# Reviewing a minibinder against an MmcQ/YjbR family protein

A histidine on a surface loop stood at the centre of the site on this target, an MmcQ/YjbR family DNA-binding protein. Both helices of the 68-residue starting minibinder reached it, and the second also lay across nearby aromatic side chains.

Target sequence: MHETAKRLALELPFVELCWPFGPEFDVFKIGGKIFMLSSELCGVPFINLKSDPQKSLLNQQIYPSIKPGYHMNKKHWISVYPGDEISEALLHDLINDSWNLVIDGLAKRDQKRLRPDSTVNQ

Starting binder: MSPFSLEQLQELERELKEKAAEVERLIRIAHDVDPDDPLYRNLLAIGHRLDEGIIIAQNQIAEKKANQ

Predicted starting complex, target first:
């Protein structure tokens, strides 16, 4: 799960991988803000992602391996644990959603810089 | 085998859970303000270490009970 999620996150444009919490936490940033955190708890891997509150609640009901964000705001963040129901396609969608949600919270200038192909003024 | 008695392990687990609950409240406050702030980063690391300690104690308790 870690390697798949890392690959998917790094395929997104302008993603920065860093370790501000030390080597145990892989932190993925867009525009200087965290959109994915990857770590483990006693050998059990997990990924924290930003999520729309309604989509978060629905995913937690459908997928046993999706839970409220570990040590994060439970309304806007989820944790994804390993499970047979967690496909690469689902991970891709969740990671892309988090990346977009974090960009949406940035100033317009930063949004245009981080999404150059999607801007009309290009 | 764990060098702690069953009673010592149970006391450690209880105390670690209490500390983890106290720290969780602080983590939530800091995350709600700014998850990119160094204070949140520090608090997250502390809470994570406490959670590791709880799991280690629980595993040692299970081992002690399996050998009774």
């Amino acid at each position: 799960m870690h390697e798949t999620a890392k690959r998917l996150a790094l395929e997104l444009p302008f993603v920065e991988l860093c370790w501000p919490f030390g080597p145990e936490f892989d932190v993925f940033k867009i525009g200087g803000k965290i959109f994915m955190l990857s770590s483990e708890l006693c050998g059990v891997p997990f990924i924290n992602l930003k999520s729309d509150p309604q989509k978060s609640l629905l995913n937690q009901q459908i997928y046993p391996s999706i839970k409220p964000g570990y040590h994060m705001n439970k309304k806007h963040w989820i944790s994804v644990y390993p499970g047979d129901e967690i496909s690469e396609a689902l991970l891709h969608d969740l990671i892309n959603d988090s990346w977009n949600l974090v960009i949406d919270g940035l100033a317009k200038r930063d949004q245009k810089r981080l999404r150059p192909d999607s801007t009309v003024n290009q | 085998m764990s060098p702690f008695s069953l009673e010592q392990l149970q006391e450690l687990e209880r105390e670690l859970k209490e500390k983890a609950a106290e720290v969780e409240r602080l983590i939530r406050i800091a995350h709600d303000v700014d998850p990119d702030d160094p204070l949140y980063r520090n608090l997250l690391a502390i809470g994570h270490r406490l959670d590791e300690g709880i799991i280690i104690a629980q595993n040692q308790i299970a081992e002690k009970k399996a050998n009774q």

All structures were computed, and each swap's effect was judged from the predicted interface rather than measured. Every variant was compared with the template, the best design up to that point.

## 1. Position 55

I to V at position 55 left predicted binding about the same, and the template was kept. Either side chain on helix 2 rested against target L41 and C42, suggesting that isoleucine's extra carbon added little.

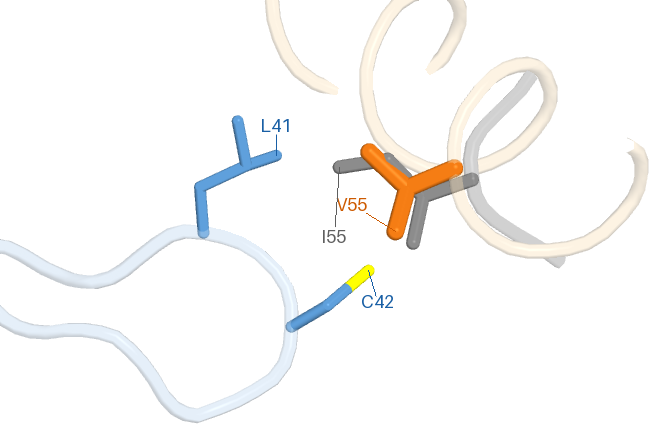
I to V at position 55 beside target L41 and C42, with the old side chain gray, the new one orange and target residues blue. Throughout, dashed lines are the polar contacts of just the one model drawn; some don't hold up in repeat predictions, and the text doesn't count them.

## 2. Position 44

L to Y at position 44 was predicted to improve binding greatly. On helix 2, leucine had touched target F21, F25 and H71. Tyrosine kept those contacts, reached target L37, Y70 and M72, and hydrogen-bonded to target N48. Its ring probably filled this largely nonpolar pocket better while bringing a hydroxyl to a polar partner.

Binder R41 also gained a hydrogen bond to the target's P20 backbone, and binder H48 met target F46. This variant became the template.

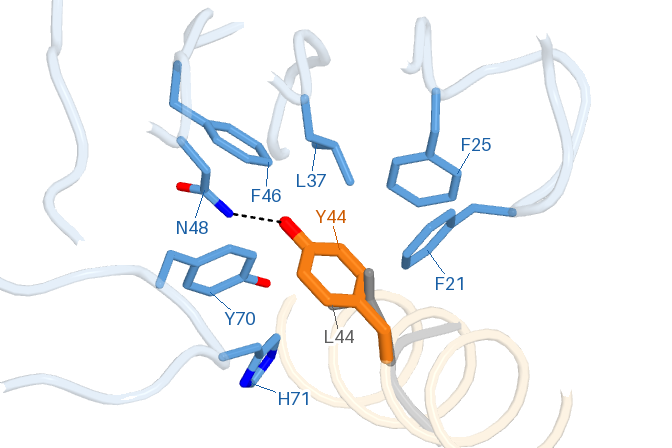
L to Y at position 44 among target F21, F25, L37, N48, Y70 and H71.

## 3. Positions 36, 40 and 48

With D to P at position 36, Y to H at position 40 and H to R at position 48, the modelled interaction became much weaker. In the binder's loop, proline gave up a salt bridge to target K29 and a hydrogen bond to the I34 backbone. On helix 2, H40 only grazed target F21 and lost tyrosine's bond to the H71 backbone, while binder R48 lost packing against target L41, F46 and Y70. Any of these losses could have mattered, and no swap was kept.

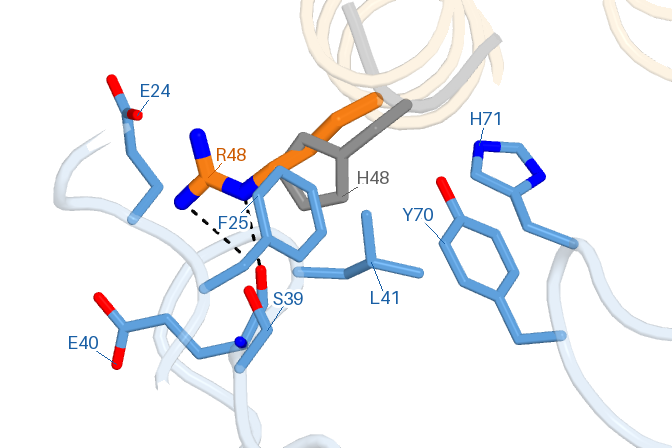
H to R at position 48 near target E24, F25, E40, L41 and Y70.

## 4. Position 51

D to V at position 51 was expected to give a far weaker binder and was dropped. The helix 2 aspartate had hydrogen-bonded to target Y70 and H71, which valine's side chain cannot do. That loss is a plausible cause, though the variant could not be placed reliably on the target.

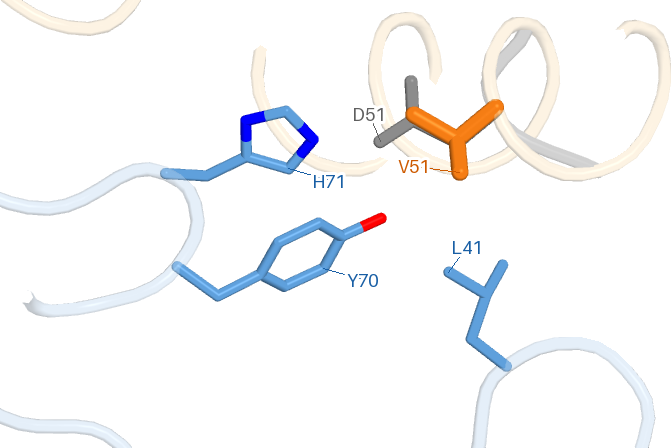
D to V at position 51, overlaid on the template's pose beside target L41, Y70 and H71.

## 5. Position 45

A to V at position 45 strengthened the modelled interaction. Alanine on helix 2 had scarcely reached target F21, whereas valine sat against both F21 and F25. Covering these rings probably outweighed the lost contact between binder Y44 and target M72. V45 joined the template.

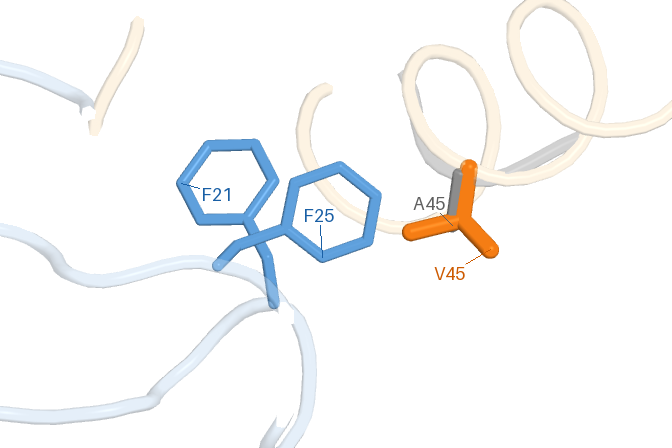
A to V at position 45 beside target F21 and F25.

## 6. Position 28

R to Y at position 28 made no appreciable difference to predicted binding. The swap removed a positive charge on helix 1 near target K74, hydrogen-bonded to that lysine and added packing against target H71, M72 and K74. These seemingly favorable contacts did not explain the flat result, and R28 stayed.

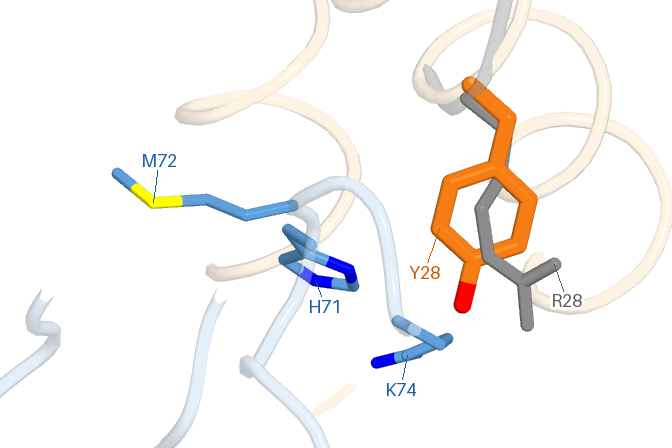
R to Y at position 28 near target H71, M72 and K74.

## 7. Positions 24, 36 and 51

Together, E to Y at position 24, D to E at position 36 and D to L at position 51 were predicted to impair binding severely. No dependable pose emerged, and the template stood. Leucine could not supply aspartate's hydrogen bonds to target Y70 and H71, echoing variant 4, but its share of the effect was not isolated.

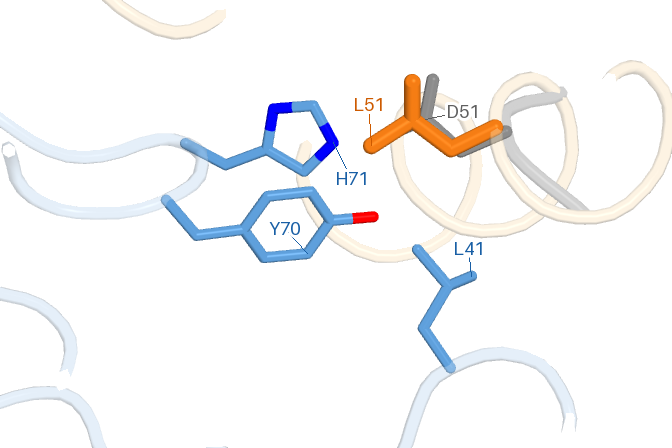
D to L at position 51, overlaid on the template's pose near target L41, Y70 and H71.

## 8. Positions 32, 45 and 48

D to S at position 32, V to L at position 45 and H to L at position 48 weakened the modelled interaction. Serine on helix 1 lost the hydrogen bond to target N73. Binder L45 still covered target F21 and F25, but binder L48 lost target F46 and the bond to the E40 backbone. Binder Y44 also switched its hydrogen bond from target N48 to S39. The altered polar contacts may have contributed, and the swaps were discarded.

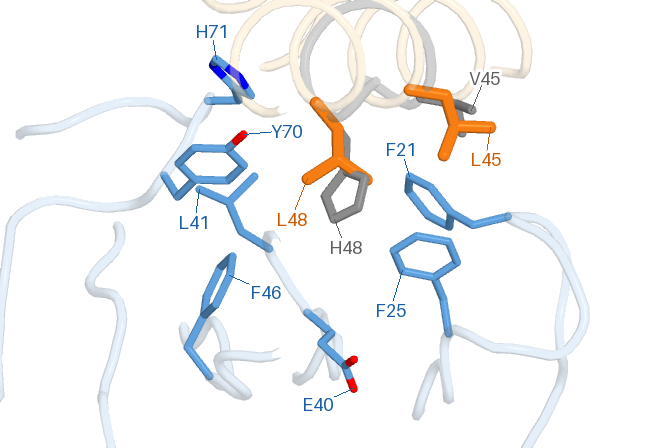
H to L at position 48 and V to L at position 45 near target F21, F25, E40, L41, F46 and Y70.

## 9. Positions 27, 36 and 41

A stronger binder was expected from I to V at position 27, D to E at position 36 and R to P at position 41. Valine still touched target H71. The longer glutamate kept the salt bridge to target K29 and made a hydrogen bond to the I34 backbone, as aspartate had in some earlier models. Proline lost target P20 but retained F21, sitting early in helix 2, where its rigid ring is more easily tolerated. No swap could be credited alone, and all three entered the template.

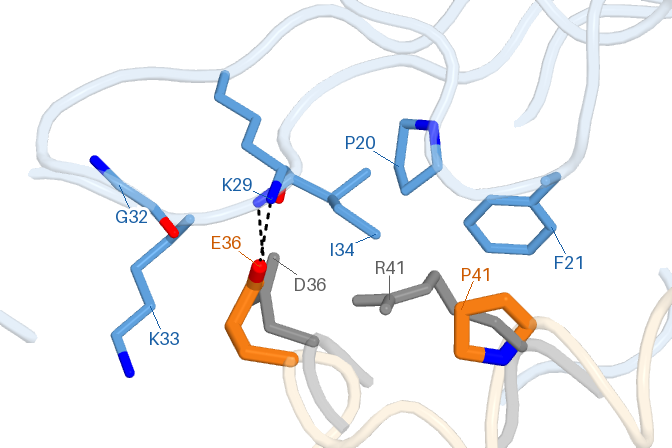
D to E at position 36 and R to P at position 41 near target P20, F21, K29, K33 and I34.

## 10. Position 27

V to E at position 27 was predicted to impair binding, so valine remained. The new glutamate on helix 1 hydrogen-bonded to target H71, but binder E24 lost its own bond to that residue. The neighboring acids may have competed for one partner.

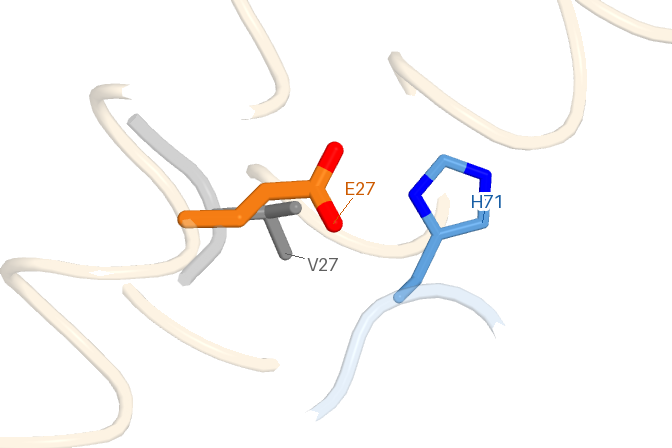
V to E at position 27 beside target H71.

## 11. Position 31

After H to N at position 31, the modelled interaction was weaker. Histidine on helix 1 had lain against target M72, N73 and W77. Asparagine preserved the M72 contact and a hydrogen bond to the N73 backbone but lost the other packing, suggesting that the ring mattered. The template was unchanged.

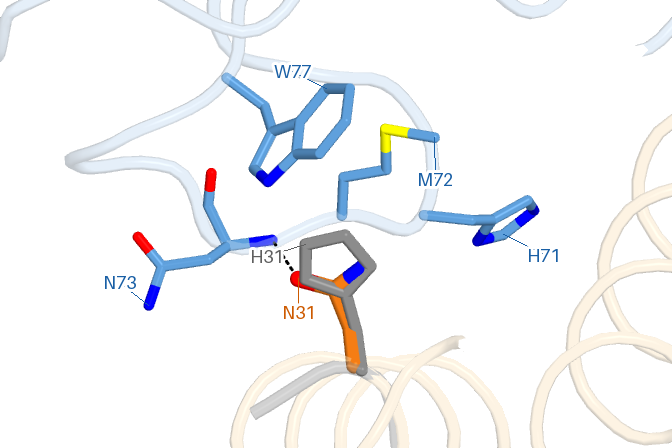
H to N at position 31 near target M72, N73 and W77.

## 12. Position 31

H to S at position 31 also lowered predicted binding and was not kept. Like asparagine, serine bonded to the target's N73 backbone and touched M72 without reaching W77. The hydrogen bond apparently could not replace the ring's broader contact.

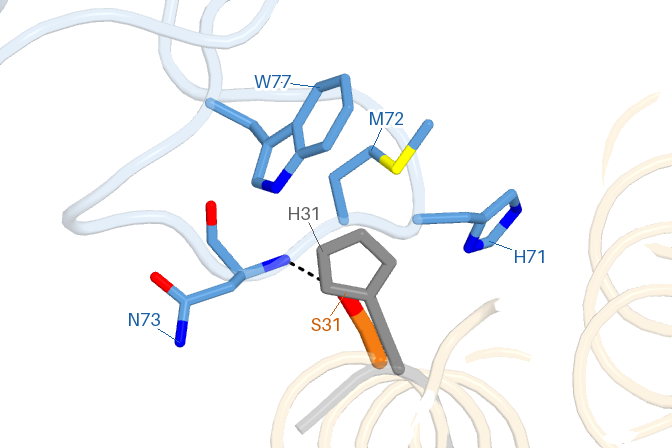
H to S at position 31 near target M72, N73 and W77.

## 13. Position 51

D to F at position 51 sharply weakened the modelled interaction and was rejected. Phenylalanine lay against target L41, Y70 and H71, but aspartate's hydrogen bonds were gone. As with valine, nonpolar bulk appeared a poor substitute for a small hydrogen-bond acceptor.

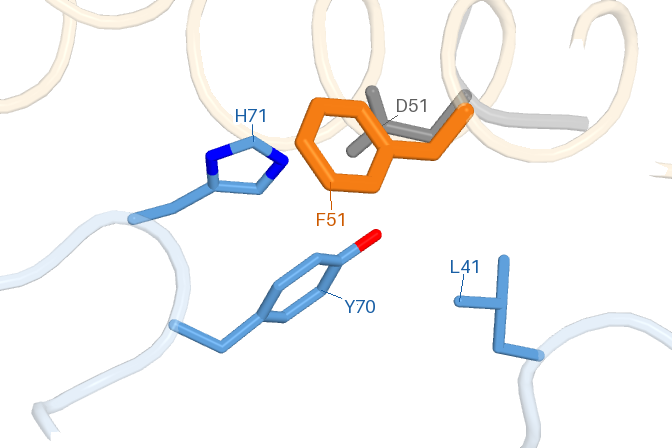
D to F at position 51 beside target L41, Y70 and H71.

## 14. Positions 36, 40 and 47

E to K at position 36, Y to L at position 40 and G to S at position 47 were expected to make a much weaker binder, and none was retained. With the pose uncertain, only the old contacts offered clues. Lysine might have repelled target K29, leucine lacked a hydroxyl for the target's H71 backbone, and serine might have crowded target Y70 and H71.

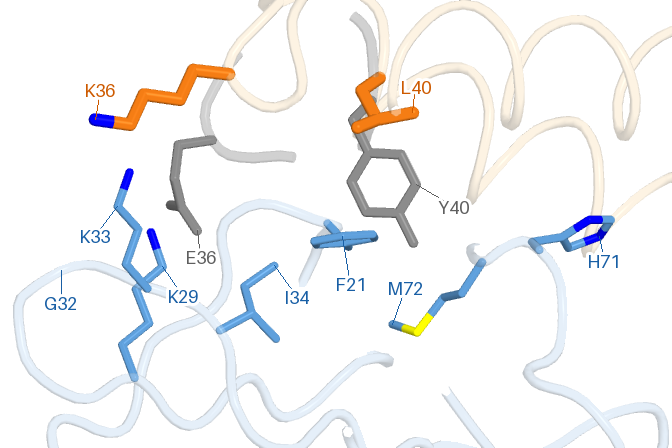
E to K at position 36 and Y to L at position 40, overlaid on the template's pose near target F21, K29, K33, I34 and H71.

## 15. Position 24

E to Y at position 24 was predicted to impair binding. Glutamate on helix 1 had hydrogen-bonded to target H71 and formed a salt bridge with K74. Tyrosine touched both and hydrogen-bonded to K74, which probably did not repay the lost charge pairing and H71 bond. Glutamate stayed.

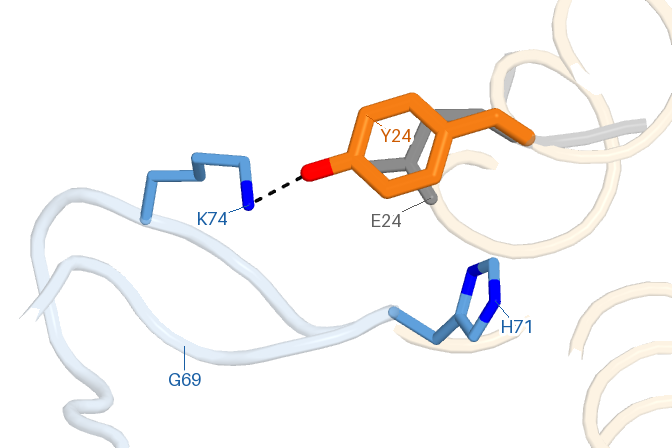
E to Y at position 24 near target H71 and K74.

## 16. Positions 28, 31 and 45

Combining R to E at position 28, H to Y at position 31 and V to M at position 45 made the modelled interaction far weaker. Glutamate lost arginine's contact with target K74, tyrosine left target M72, and methionine still covered target F21 and F25. Binder D32 also lost its bond to target N73. The causes could not be separated, and the template stood.

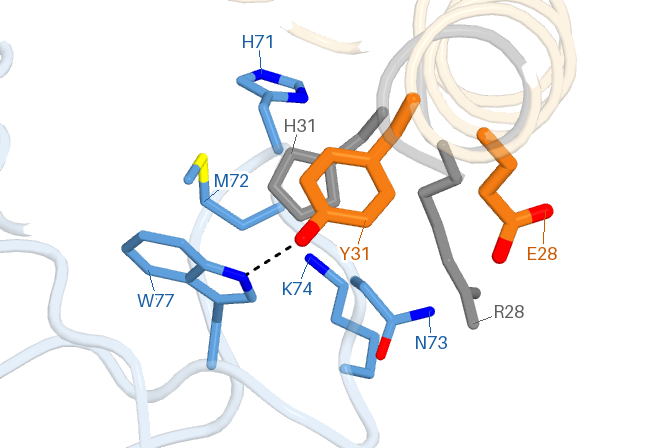
H to Y at position 31 and R to E at position 28 near target M72, N73, K74 and W77.

## 17. Position 31

H to Y at position 31 alone was expected to give a weaker binder and was set aside. Tyrosine hydrogen-bonded to target W77 but lost M72 and the bond to the N73 backbone. Binder D32 and E36 lost their hydrogen bonds to target N73 and I34, respectively. The larger ring may have disturbed the local fit.

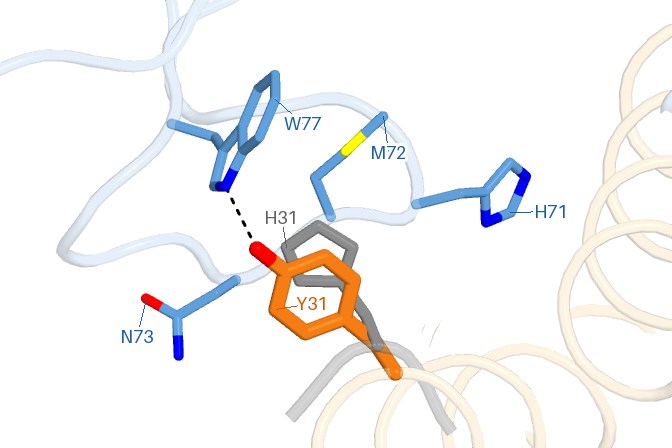
H to Y at position 31 beside target M72, N73 and W77.

## 18. Positions 36, 40 and 51

With E to D at position 36, Y to L at position 40 and D to E at position 51, predicted binding fell steeply. The variant had no trustworthy pose and was dropped. Earlier templates had carried D36, so suspicion fell on the other swaps, both of which replaced hydrogen-bond partners of target H71.

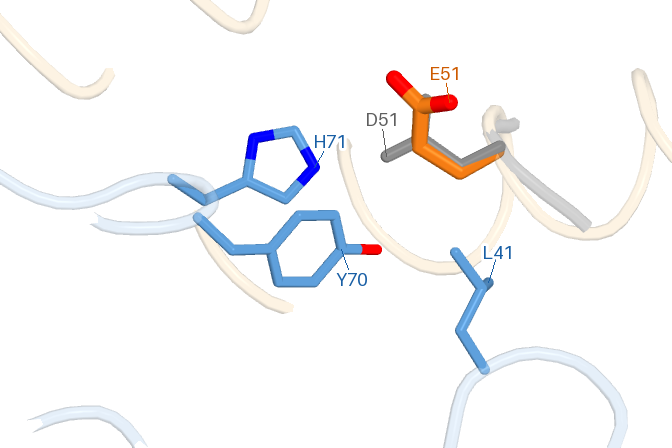
D to E at position 51, overlaid on the template's pose beside target L41, Y70 and H71.

## 19. Position 52

E to D at position 52 weakened the modelled interaction, and glutamate was retained. The shorter acid on helix 2 gained a hydrogen bond to the target's C42 backbone but lost contact with target L41. Since the charge was unchanged, reach probably mattered.

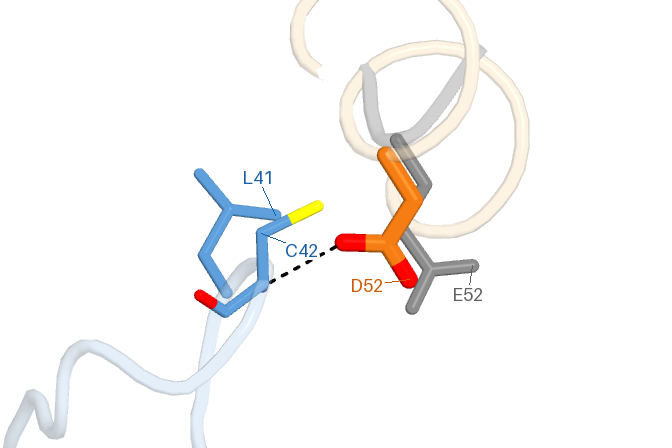
E to D at position 52 beside target L41 and C42.

## What the predictions favor

The best design was variant 9, with a confidently modelled interface and far stronger predicted binding than the start. It carried V27, E36, P41, Y44 and V45.

Final binder: MSPFSLEQLQELERELKEKAAEVERLVRIAHDVDPEDPLYPNLYVIGHRLDEGIIIAQNQIAEKKANQ

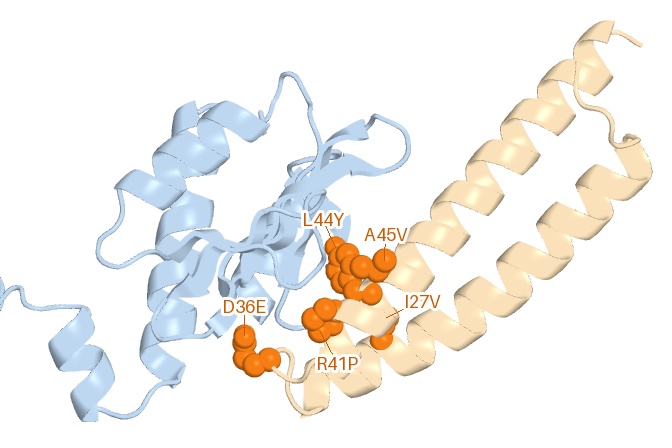
The final complex, with the target pale blue, the binder pale orange and side chains that differ from the start as orange spheres.

The predictions favored covering target F21 and F25 with tyrosine at binder position 44, which also reached target N48, and valine at 45. Around target Y70 to W77 they favored specific polar binder residues: aspartate at 51, glutamate at 24 and histidine at 31, which alone among the residues tried spanned target M72, N73 and W77. Binder Y40, H48 and an acid at 36 also appeared useful, though they were changed only in combinations. Positions 28 and 55 tolerated the single swaps tried.

The predictions argued most strongly against nonpolar residues at binder position 51, and also against tyrosine at 24, glutamate at 27, smaller or larger replacements at 31 and a shorter acid at 52.